# Mutating an antibody Fv against a helix-turn-helix regulator

The target is a helix-turn-helix transcriptional regulator from Actinomycetes, possibly a single domain of it.

Target sequence: MPFPQLTDREREVLDLLAQGLDNASIARRLVLSEKTVRNRVGEVLAKLRARSRAEAVALARDAGLGSGTGTGTAPGRASGPA

Starting Fv, numbered sequentially along its heavy (H:) and light (L:) chains: VH: QVQLVQSGAEVKKPGSSVKVSCKASGGSSNDLLISWVRQAPGQGLEWMGWIVVIFKVPNYAQKFQGRVIITADESSNTAYMELNSLKSEDTAVYYCAKGQMYFDDYEMTFGEGGLEIWGQGTMVTVSS VL: DIVLTQTPLSLPVSLGDQASISCRSSQSLLGSNGNTYLHWYLQKPGQSPKLLIYKVSNRASGVPDRFSGSGSGTDFTLKISRVEAEDLGVYFCSQNLNFQEITFGAGTKLELK

Modelled complex:
């Protein structure tokens, strides 16, 4: 399991970040306030020692997150799609 | 607009511990990235670690790992630095200082600049 | 650790002189995003340090334009075009490229001849 320092809920947030969702979209998906999502994103970044959201997304995608399953191998990453 | 006010001077014996507080006031409480930096008499500056107050996750300088505990209380906008197993060479002024933190719905970044705001310092004297 | 070496350690001046302080880093301070994470502080006698310059050349709020920073990679310079009495004190460079280990130079004391 990548990122063992994260709770399951934090890992779920990281996966949604890696999918490209903004805080409002994450809040809707998880049925949370935007303030709660912002705080969890910040905790995730701090635990990953990431200086920015973009760095955290890159780390997560390299570890196979962002496919919508939140687990497992990241088969054949495409580089560069917006 | 943010001001950092630290707890008062301390005199400690070797082997004891000290806990210094750093209260932020006069501005947004949501962007508090607080570093701790010390300065021994006549010496330079030595970074000890940082914490984001609302996230409560600290980062420690390697030299102080295992001796320093940095914590935060979001409800009072206060960061704390506790230094254990004090020695005479720990005699110093201990500063808290605020770095930059930016976030919105799309972005979040830490430490894109220097330490903009400094507390007044807390003198800690360790003597037998 | 990223080591910052300042020269000179003491810089005697007369008021009105130009002053120049060097900071050399043991490794490049250029980040992957194109920013260079080198900052300058002034500590006046009996005071807390104050930020002067961030990211090489950006003056902090309220800092007079007689202060300028330059450099790239590993070599950085702080210049004061016309030294005034309130500029006396100790100047520190600092890096935060290493997010896990912020470091400072040893300081340069700007003092009257």
């Amino acid at each position: 399991m990548p990122f063992p320092q994260l709770t399951d809920r934090e890992r779920e947030v990281l996966d949604l970040l890696a999918q490209g969702l903004d805080n409002a979209s994450i809040a809707r998906r998880l049925v949370l306030s935007e303030k709660t999502v912002r705080n969890r994103v910040g905790e995730v970044l701090a635990k990953l020692r990431a200086r920015s959201r973009a760095e955290a997304v890159a780390l997560a995608r390299d570890a196979g997150l962002g496919s919508g399953t939140g687990t497992g191998t990241a088969p054949g990453r495409a580089s560069g799609p917006a | 607009q943010v001001q950092l006010v630290q707890s008062g001077a301390e005199v400690k014996k070797p082997g004891s511990s000290v806990k210094v507080s750093c209260k932020a006031s006069g501005g947004s409480s949501n962007d508090l990235l607080i570093s701790w930096v010390r300065q021994a008499p006549g010496q330079g500056l030595e970074w000890m670690g940082w914490i984001v107050v609302i996230f409560k996750v600290p980062n420690y300088a390697q030299k102080f790992q295992g001796r320093v505990i940095i914590t935060a209380d979001e409800s009072s906008n206060t960061a704390y630095m506790e230094l254990n197993s004090l020695k005479s060479e720990d005699t110093a002024v201990y500063y808290c200082a605020k770095g930059q933190m930016y976030f919105d719905d799309y972005e979040m970044t830490f430490g894109e600049g220097g330490l903009e705001i400094w507390g007044q310092g807390t003198m800690v004297t360790v003597s037998s | 650790d990223i080591v910052l070496t300042q020269t000179p350690l003491s810089l005697p001046v007369s008021l009105g002189d130009q002053a120049s302080i060097s900071c050399r880093s043991s490794q490049s301070l250029l980040g992957s995003n194109g920013n260079t994470y080198l900052h300058w502080y002034l500590q006046k006698p009996g005071q807390s340090p104050k930020l002067l310059i961030y990211k090489v050349s950006n003056r902090a709020s309220g800092v007079p334009d007689r202060f300028s920073g330059s450099g790239s990679g590993t070599d950085f310079t702080l210049k004061i075009s016309r030294v005034e009495a309130e500029d006396l004190g100790v100047y520190f460079c600092s890096q935060n490229l290493n997010f896990q280990e912020i470091t400072f130079g040893a300081g340069t004391k700007l003092e009257l001849k």

All structures and binding effects described here are computed, not measured.

## H:Tyr106Ile, H:Met108Tyr and L:Ile102Tyr

Here H:Tyr106Ile, H:Met108Tyr and L:Ile102Tyr are examined together. Binding to the target is predicted to be greatly enhanced, and this mutant becomes the parent sequence.

In CDR-H3, H:Tyr106 rests against target Asp22 (target residues carry no prefix), whereas isoleucine only grazes Asn23 and Arg38. H:Met108 lies across Arg38, Val41, Gly42 and Leu45 and makes a backbone hydrogen bond with Arg53. Its replacement settles on Gly42, where the lack of a side chain may leave room for a flat ring. Neither residue at L:102, in CDR-L3, makes lasting contact. Elsewhere, H:Asn59 meets Arg49 and H:Glu107 gains a salt bridge with Arg53. No single mutation can be given the credit.

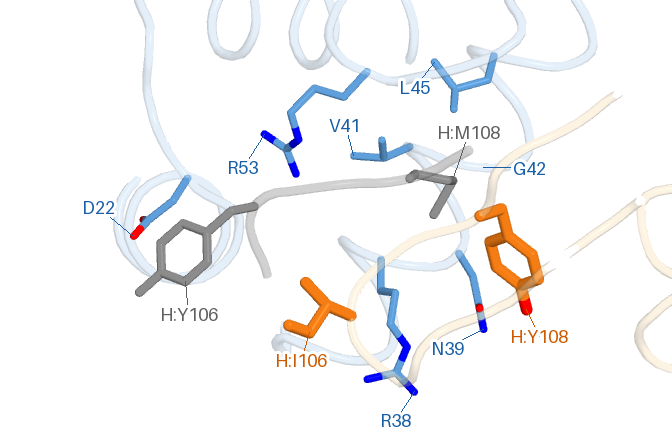
H:Met108Tyr and H:Tyr106Ile near Asp22, Arg38, Gly42 and Arg53, with old side chains gray, new ones orange and target residues blue. In every panel, a dashed line is a polar contact in that particular model; the discussion ignores those that don't recur across predictions.

## H:Glu107Asp

After H:Glu107Asp, the predicted affinity for the target is about the same, and the parent sequence stays. The shorter acid keeps the salt bridge with Arg53 and also packs against it, while H:Asp104 and H:Tyr108 pick up contacts with Arg38. Either length of carboxylate appears to serve.

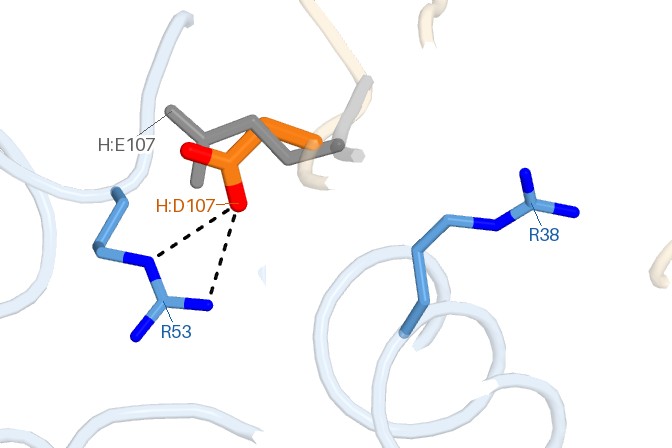
H:Glu107Asp with target Arg38 and Arg53.

## H:Gly111Thr

Modelling of H:Gly111Thr against the target places it far below the parent sequence. This CDR-H3 glycine only brushes Arg51, yet the mutant has no reliable binding pose. The loop may need glycine's conformational freedom, or may lack space for a branched side chain. Glycine is retained.

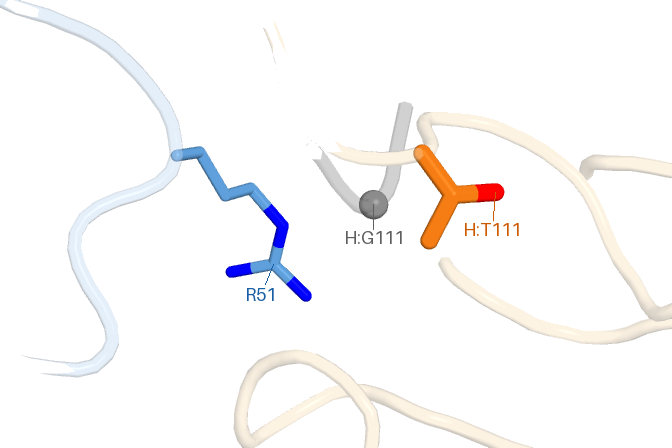
H:Gly111Thr beside target Arg51.

## H:Phe55Arg, H:Val57Glu and L:Gln100Tyr

This mutant combines H:Phe55Arg, H:Val57Glu and L:Gln100Tyr. Predicted binding is sharply diminished, and the mutations are dropped.

In the parent sequence, CDR-H2 lies along a target helix, with H:Phe55 covering Asn39, Gly42 and Glu43, and H:Val57 against Ala46 and Lys47. L:Gln100 lightly touches Arg49. The mutant cannot be placed with confidence. Charging two nonpolar contact residues is a plausible cause, since burying a charge means stripping away its water.

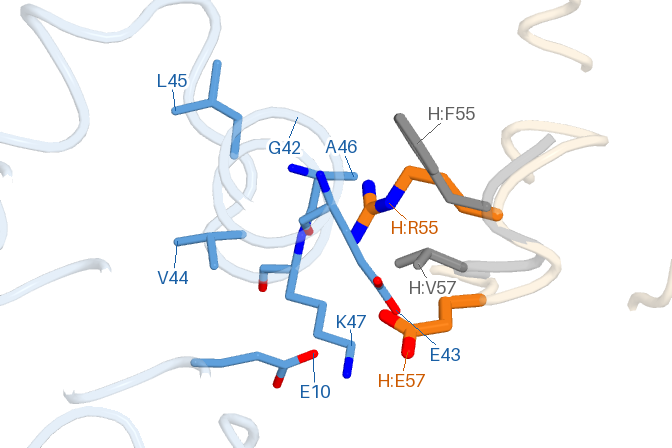
H:Phe55Arg and H:Val57Glu overlaid on the parent's pose, near Gly42, Glu43, Ala46 and Lys47.

## H:Phe55Trp, L:Asn96Tyr and L:Phe99Glu

After H:Phe55Trp, L:Asn96Tyr and L:Phe99Glu, the computed affinity is much lower, so the parent sequence stands.

Tryptophan keeps Gly42 and Glu43 but loses Asn39. In CDR-L3, L:Tyr96 preserves the backbone hydrogen bond to Arg51, while L:99 leaves Arg49 for Leu59 and L:Leu97 loses its bond to Arg51. New hydrogen bonds from H:Tyr60 to Arg49 and L:Asn98 to Arg51 apparently do not compensate.

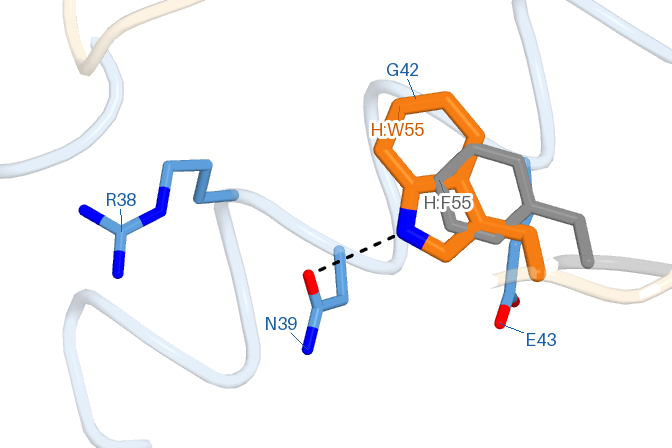
H:Phe55Trp with target Arg38, Asn39, Gly42 and Glu43.

## L:Asn96Glu

Modelling places L:Asn96Glu above the parent sequence in predicted binding, and it is carried forward.

The asparagine makes a backbone hydrogen bond to Arg51, which the glutamate scarcely touches. The added contacts are in CDR-H3: H:Tyr108 packs against Arg38 and Asn39, and H:Phe110 against Ala46. A negative charge may suit this arginine-rich surface, but no salt bridge from the glutamate appears, so the effect may be indirect.

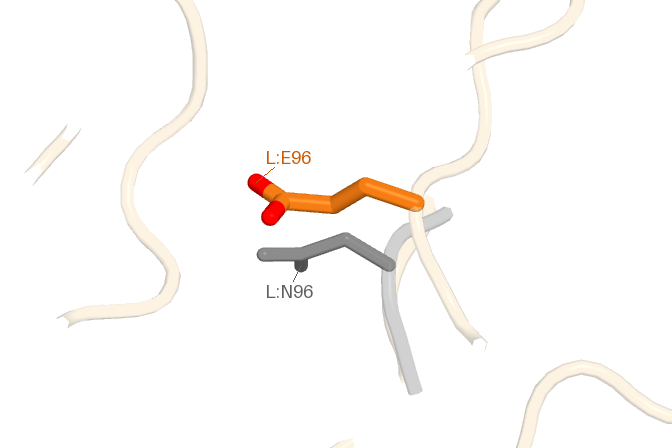
L:Asn96Glu, with no target residue near enough to be drawn.

## H:Phe55Tyr and H:Phe110Trp

Here H:Phe55Tyr and H:Phe110Trp are examined. Binding is predicted to be greatly diminished, and neither is kept.

Tyrosine, like tryptophan before it, loses Asn39. H:Phe110 fits against Leu45, Ala46 and Arg51; the larger indole sits on Gly42 and Leu45, though the backbone bond with Arg51 survives. H:Asn59 gains a hydrogen bond to the Ala46 backbone, but H:Tyr108 parts from Asn39 and H:Thr109 from Ser52. The extra bulk may disturb the seating of CDR-H3.

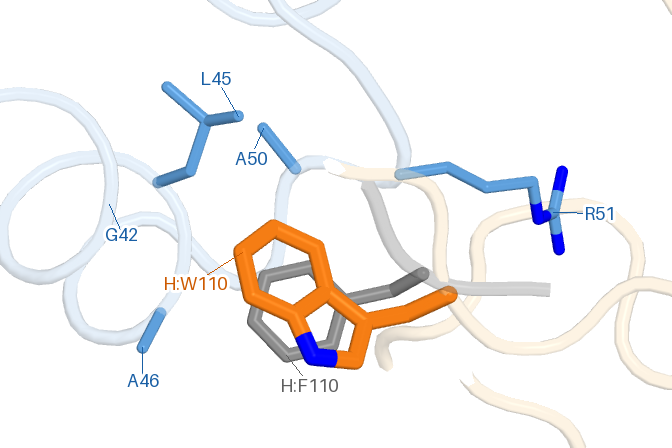
H:Phe110Trp among target Gly42, Leu45, Ala46, Ala50 and Arg51.

## H:Phe55His and H:Val57Tyr

After H:Phe55His and H:Val57Tyr, the expected affinity is far lower, and the parent sequence is unchanged. No dependable pose emerges. Histidine offers a smaller, more polar ring over Gly42, and tyrosine may be too large for valine's place beside Ala46 and Lys47. Either could be responsible.

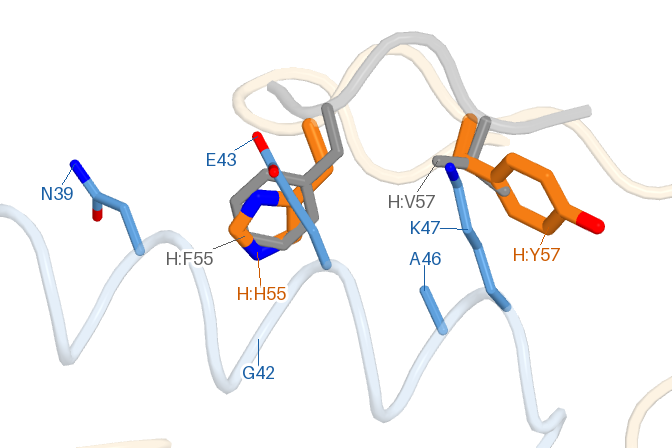
H:Phe55His and H:Val57Tyr along target Asn39, Gly42, Glu43, Ala46 and Lys47.

## H:Phe55Asn and H:Asn59Trp

The prediction for H:Phe55Asn with H:Asn59Trp falls far below the parent sequence, and both are discarded. The pair removes the ring over Gly42 and puts a bulky indole in place of the CDR-H2 amide that hydrogen-bonds to and packs against Arg49. The mutant's pose is uncertain, so its contacts cannot show which matters more.

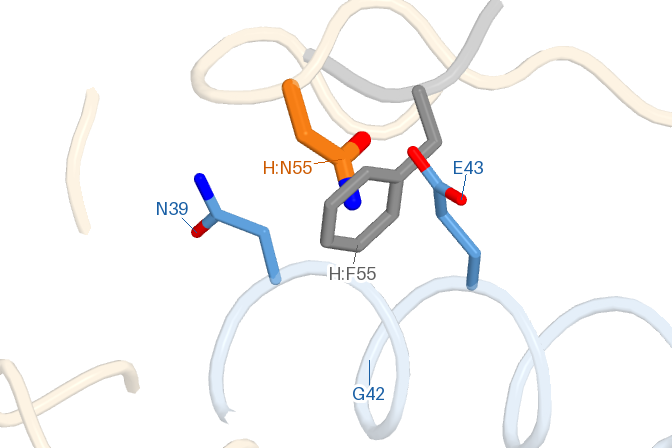
H:Phe55Asn near target Asn39, Gly42 and Glu43.

## H:Tyr108Arg, H:Phe110His and L:Phe99Leu

H:Tyr108Arg, H:Phe110His and L:Phe99Leu are introduced together. Modelled binding is severely diminished, and the parent sequence remains.

In the parent, H:Tyr108 covers Arg38, Asn39 and Gly42 and hydrogen-bonds to Asn39, H:Phe110 lies against Leu45, Ala46 and Arg51, and L:Phe99 spans the Arg49–Arg51 loop. The mutant finds no convincing pose. Lost aromatic packing and a new positive charge near Arg38 are both possible reasons.

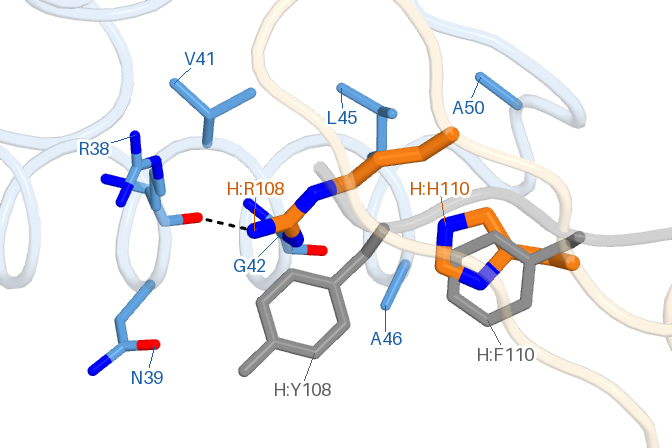
H:Tyr108Arg and H:Phe110His near target Arg38, Asn39, Gly42, Leu45 and Ala46.

## L:Phe99Asp

After L:Phe99Asp, the predicted affinity is much lower, and phenylalanine is kept. An acid between Arg49 and Arg51 looks attractive on charge alone, but this single mutation leaves no trustworthy pose. The ring probably supplies a broad surface for Ala50 and the flanking arginines, a reading consistent with the glutamate and leucine mutants.

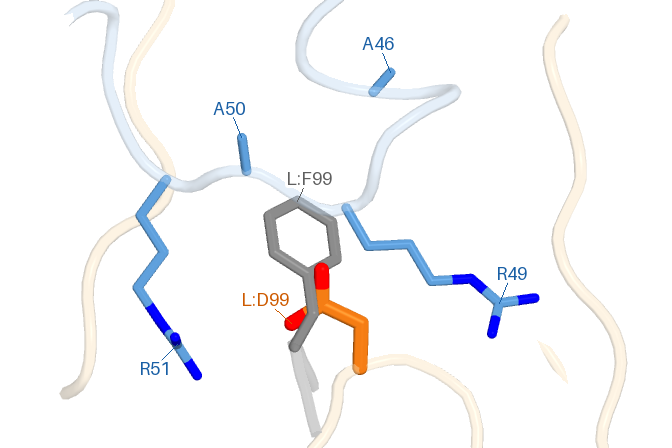
L:Phe99Asp overlaid on the parent's pose, beside Arg49, Ala50 and Arg51.

## H:Ile54Lys and H:Glu112Thr

Modelling of H:Ile54Lys with H:Glu112Thr predicts binding above that of the parent sequence, and this mutant takes its place.

H:Ile54, in CDR-H2, has no stable contact, and lysine only skims Asn39. H:Glu112, in CDR-H3, forms a salt bridge with Arg51 but also lies near the like-charged target Glu55. Threonine still packs against Arg51, and relief of the repulsion may outweigh the lost bridge, although the two mutations are not tested apart. H:Trp50 and L:Gln100 now pack against Arg49, and H:Val52 against Ala46, while H:Tyr108 and H:Phe110 give up the packing gained with L:Asn96Glu.

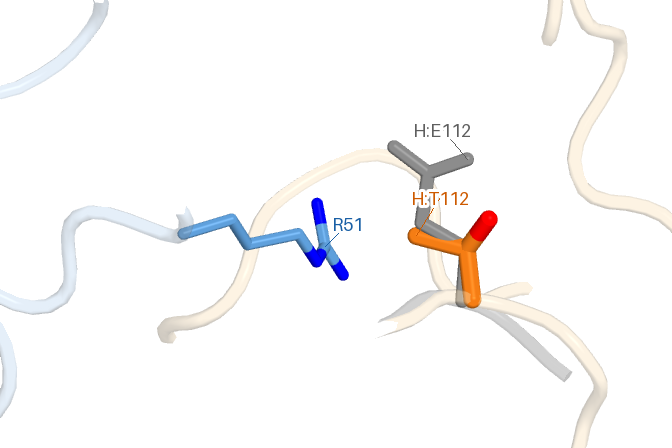
H:Glu112Thr beside target Arg51.

## H:Trp50Phe, L:Phe99Glu and L:Gln100Glu

Here H:Trp50Phe, L:Phe99Glu and L:Gln100Glu are examined. Binding is expected to be greatly diminished, and none is adopted. All the original residues pack against Arg49, and the mutant has no well-defined pose. As with L:Phe99Asp, negative charge seems a poor substitute for that packing, though the smaller ring at H:50 may contribute.

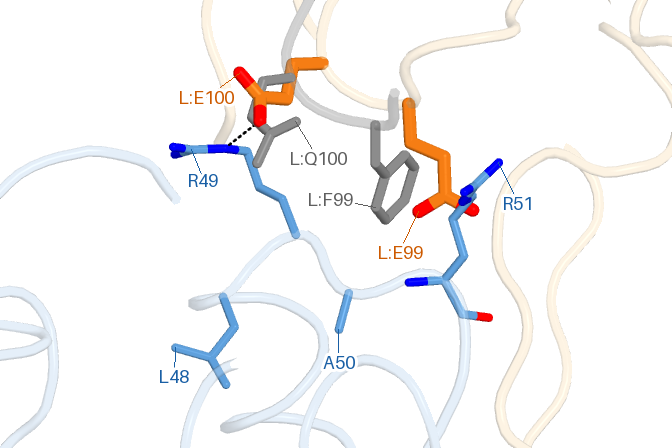
L:Phe99Glu and L:Gln100Glu at target Leu48, Arg49, Ala50 and Arg51.

## H:Lys54Ala and H:Val57Asp

After H:Lys54Ala and H:Val57Asp, the modelled affinity is far lower, and the parent sequence is retained.

Alanine grazes Asn39 just as lysine does. Aspartate forms a salt bridge with Lys47, but leaves Ala46 and comes close to Glu10 and Glu43, which probably repel it. H:Asp105 gains a salt bridge with Arg38 and H:Tyr108 reaches Val41 and Leu45, yet H:Trp50 and H:Asn59 lose Arg49, and H:Val52 loses Ala46.

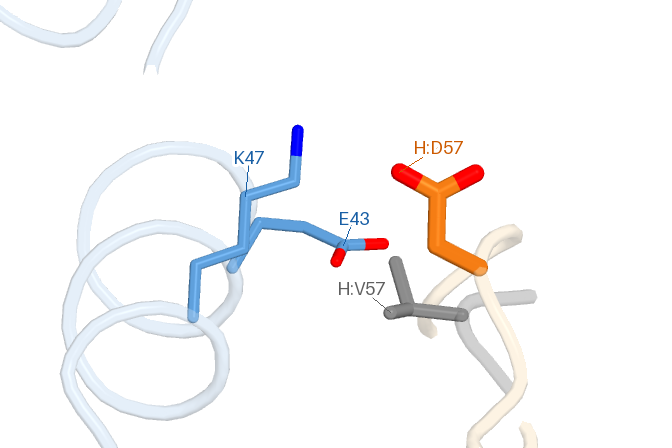
H:Val57Asp near Glu43 and Lys47, with the parent overlaid on the mutant's pose.

## H:Tyr108Ala and L:Leu97Lys

The computed binding of H:Tyr108Ala with L:Leu97Lys lies far below that of the parent sequence, so both are set aside.

Alanine gives up the hydrogen bond to Asn39 and the cover over Gly42, and only brushes Leu45 and the Arg51–Arg53 stretch. L:Lys97 lacks leucine's backbone bond to Arg51, perhaps because like charges repel. The pose shifts, separating H:Glu107 from Arg53, H:Thr109 from Ser52 and H:Thr112 from Arg51.

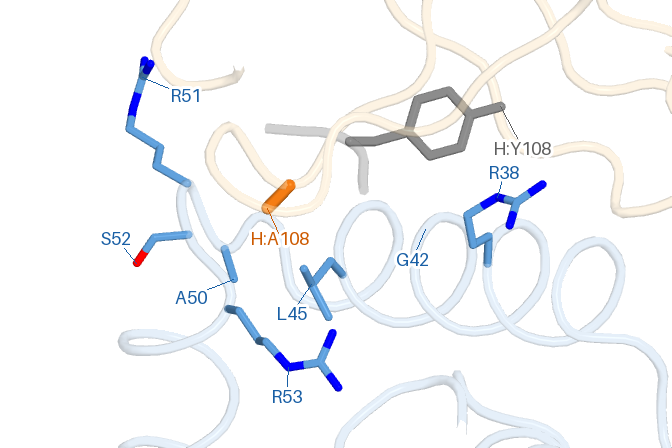
H:Tyr108Ala with target Arg38, Gly42, Leu45 and Arg51 to Arg53.

## H:Asn59Glu

Here H:Asn59Glu is examined. Predicted binding is strongly diminished, and asparagine stays.

Glutamate keeps the packing against Arg49 and adds a salt bridge. However, H:Trp50 moves from Arg49 to Ala46, and H:Val52 loses Ala46, while H:Glu107 and H:Phe110 gain packing on Arg53 and Ala46. A larger side chain may disturb its neighbours, as could the earlier tryptophan, but the contacts do not fully explain so large a drop.

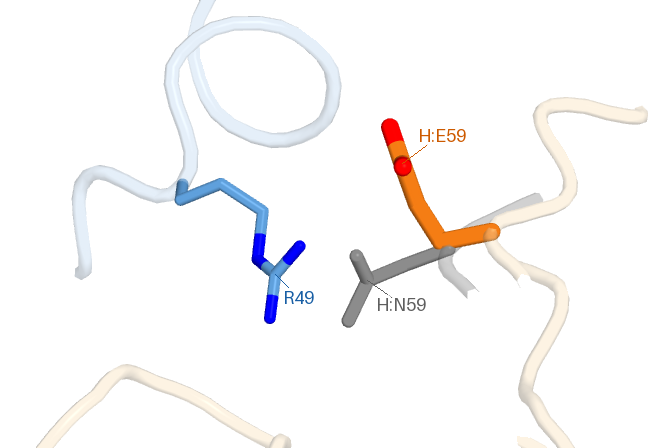
H:Asn59Glu beside target Arg49.

## The resulting design

The best design carries H:Ile54Lys, H:Tyr106Ile, H:Met108Tyr, H:Glu112Thr, L:Asn96Glu and L:Ile102Tyr. It is predicted to bind far better than the starting Fv, with a confidently modelled interface.

Final sequence: VH: QVQLVQSGAEVKKPGSSVKVSCKASGGSSNDLLISWVRQAPGQGLEWMGWIVVKFKVPNYAQKFQGRVIITADESSNTAYMELNSLKSEDTAVYYCAKGQMYFDDIEYTFGTGGLEIWGQGTMVTVSS VL: DIVLTQTPLSLPVSLGDQASISCRSSQSLLGSNGNTYLHWYLQKPGQSPKLLIYKVSNRASGVPDRFSGSGSGTDFTLKISRVEAEDLGVYFCSQELNFQEYTFGAGTKLELK

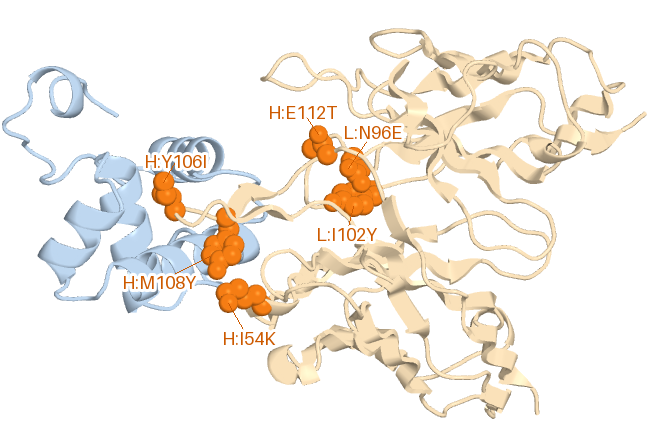
The whole final complex, with the target pale blue, the binder pale orange and side chains that differ from the start as orange spheres.

## What this target wants from a binder

Along the target helix from Arg38 to Lys47, the predictions favor aromatic and compact nonpolar side chains: phenylalanine at H:55 and tyrosine at H:108 over Gly42, and valine at H:57 against Ala46. Every mutant that replaces one of these fares much worse, though always with other mutations present.

At the Arg49–Ser52 loop, they favor packing and backbone hydrogen bonds. H:Trp50, H:Asn59 and L:Gln100 meet Arg49, H:Phe110 and a neutral H:Thr112 meet Arg51, and L:Phe99 spans both. In the final model, H:Phe110 and L:96 to L:98 hold Arg51 through backbone bonds. Single mutations give the clearest support for keeping L:Phe99, H:Asn59 and H:Gly111.

Acids are favored only in particular places: glutamate at L:96, and either glutamate or aspartate at H:107, facing Arg53. The predictions argue against acids at H:59 and L:99, and probably at H:57, and against a branched residue at H:111. Despite the target's many arginines, a new salt bridge is not expected to help when it disturbs the surrounding packing.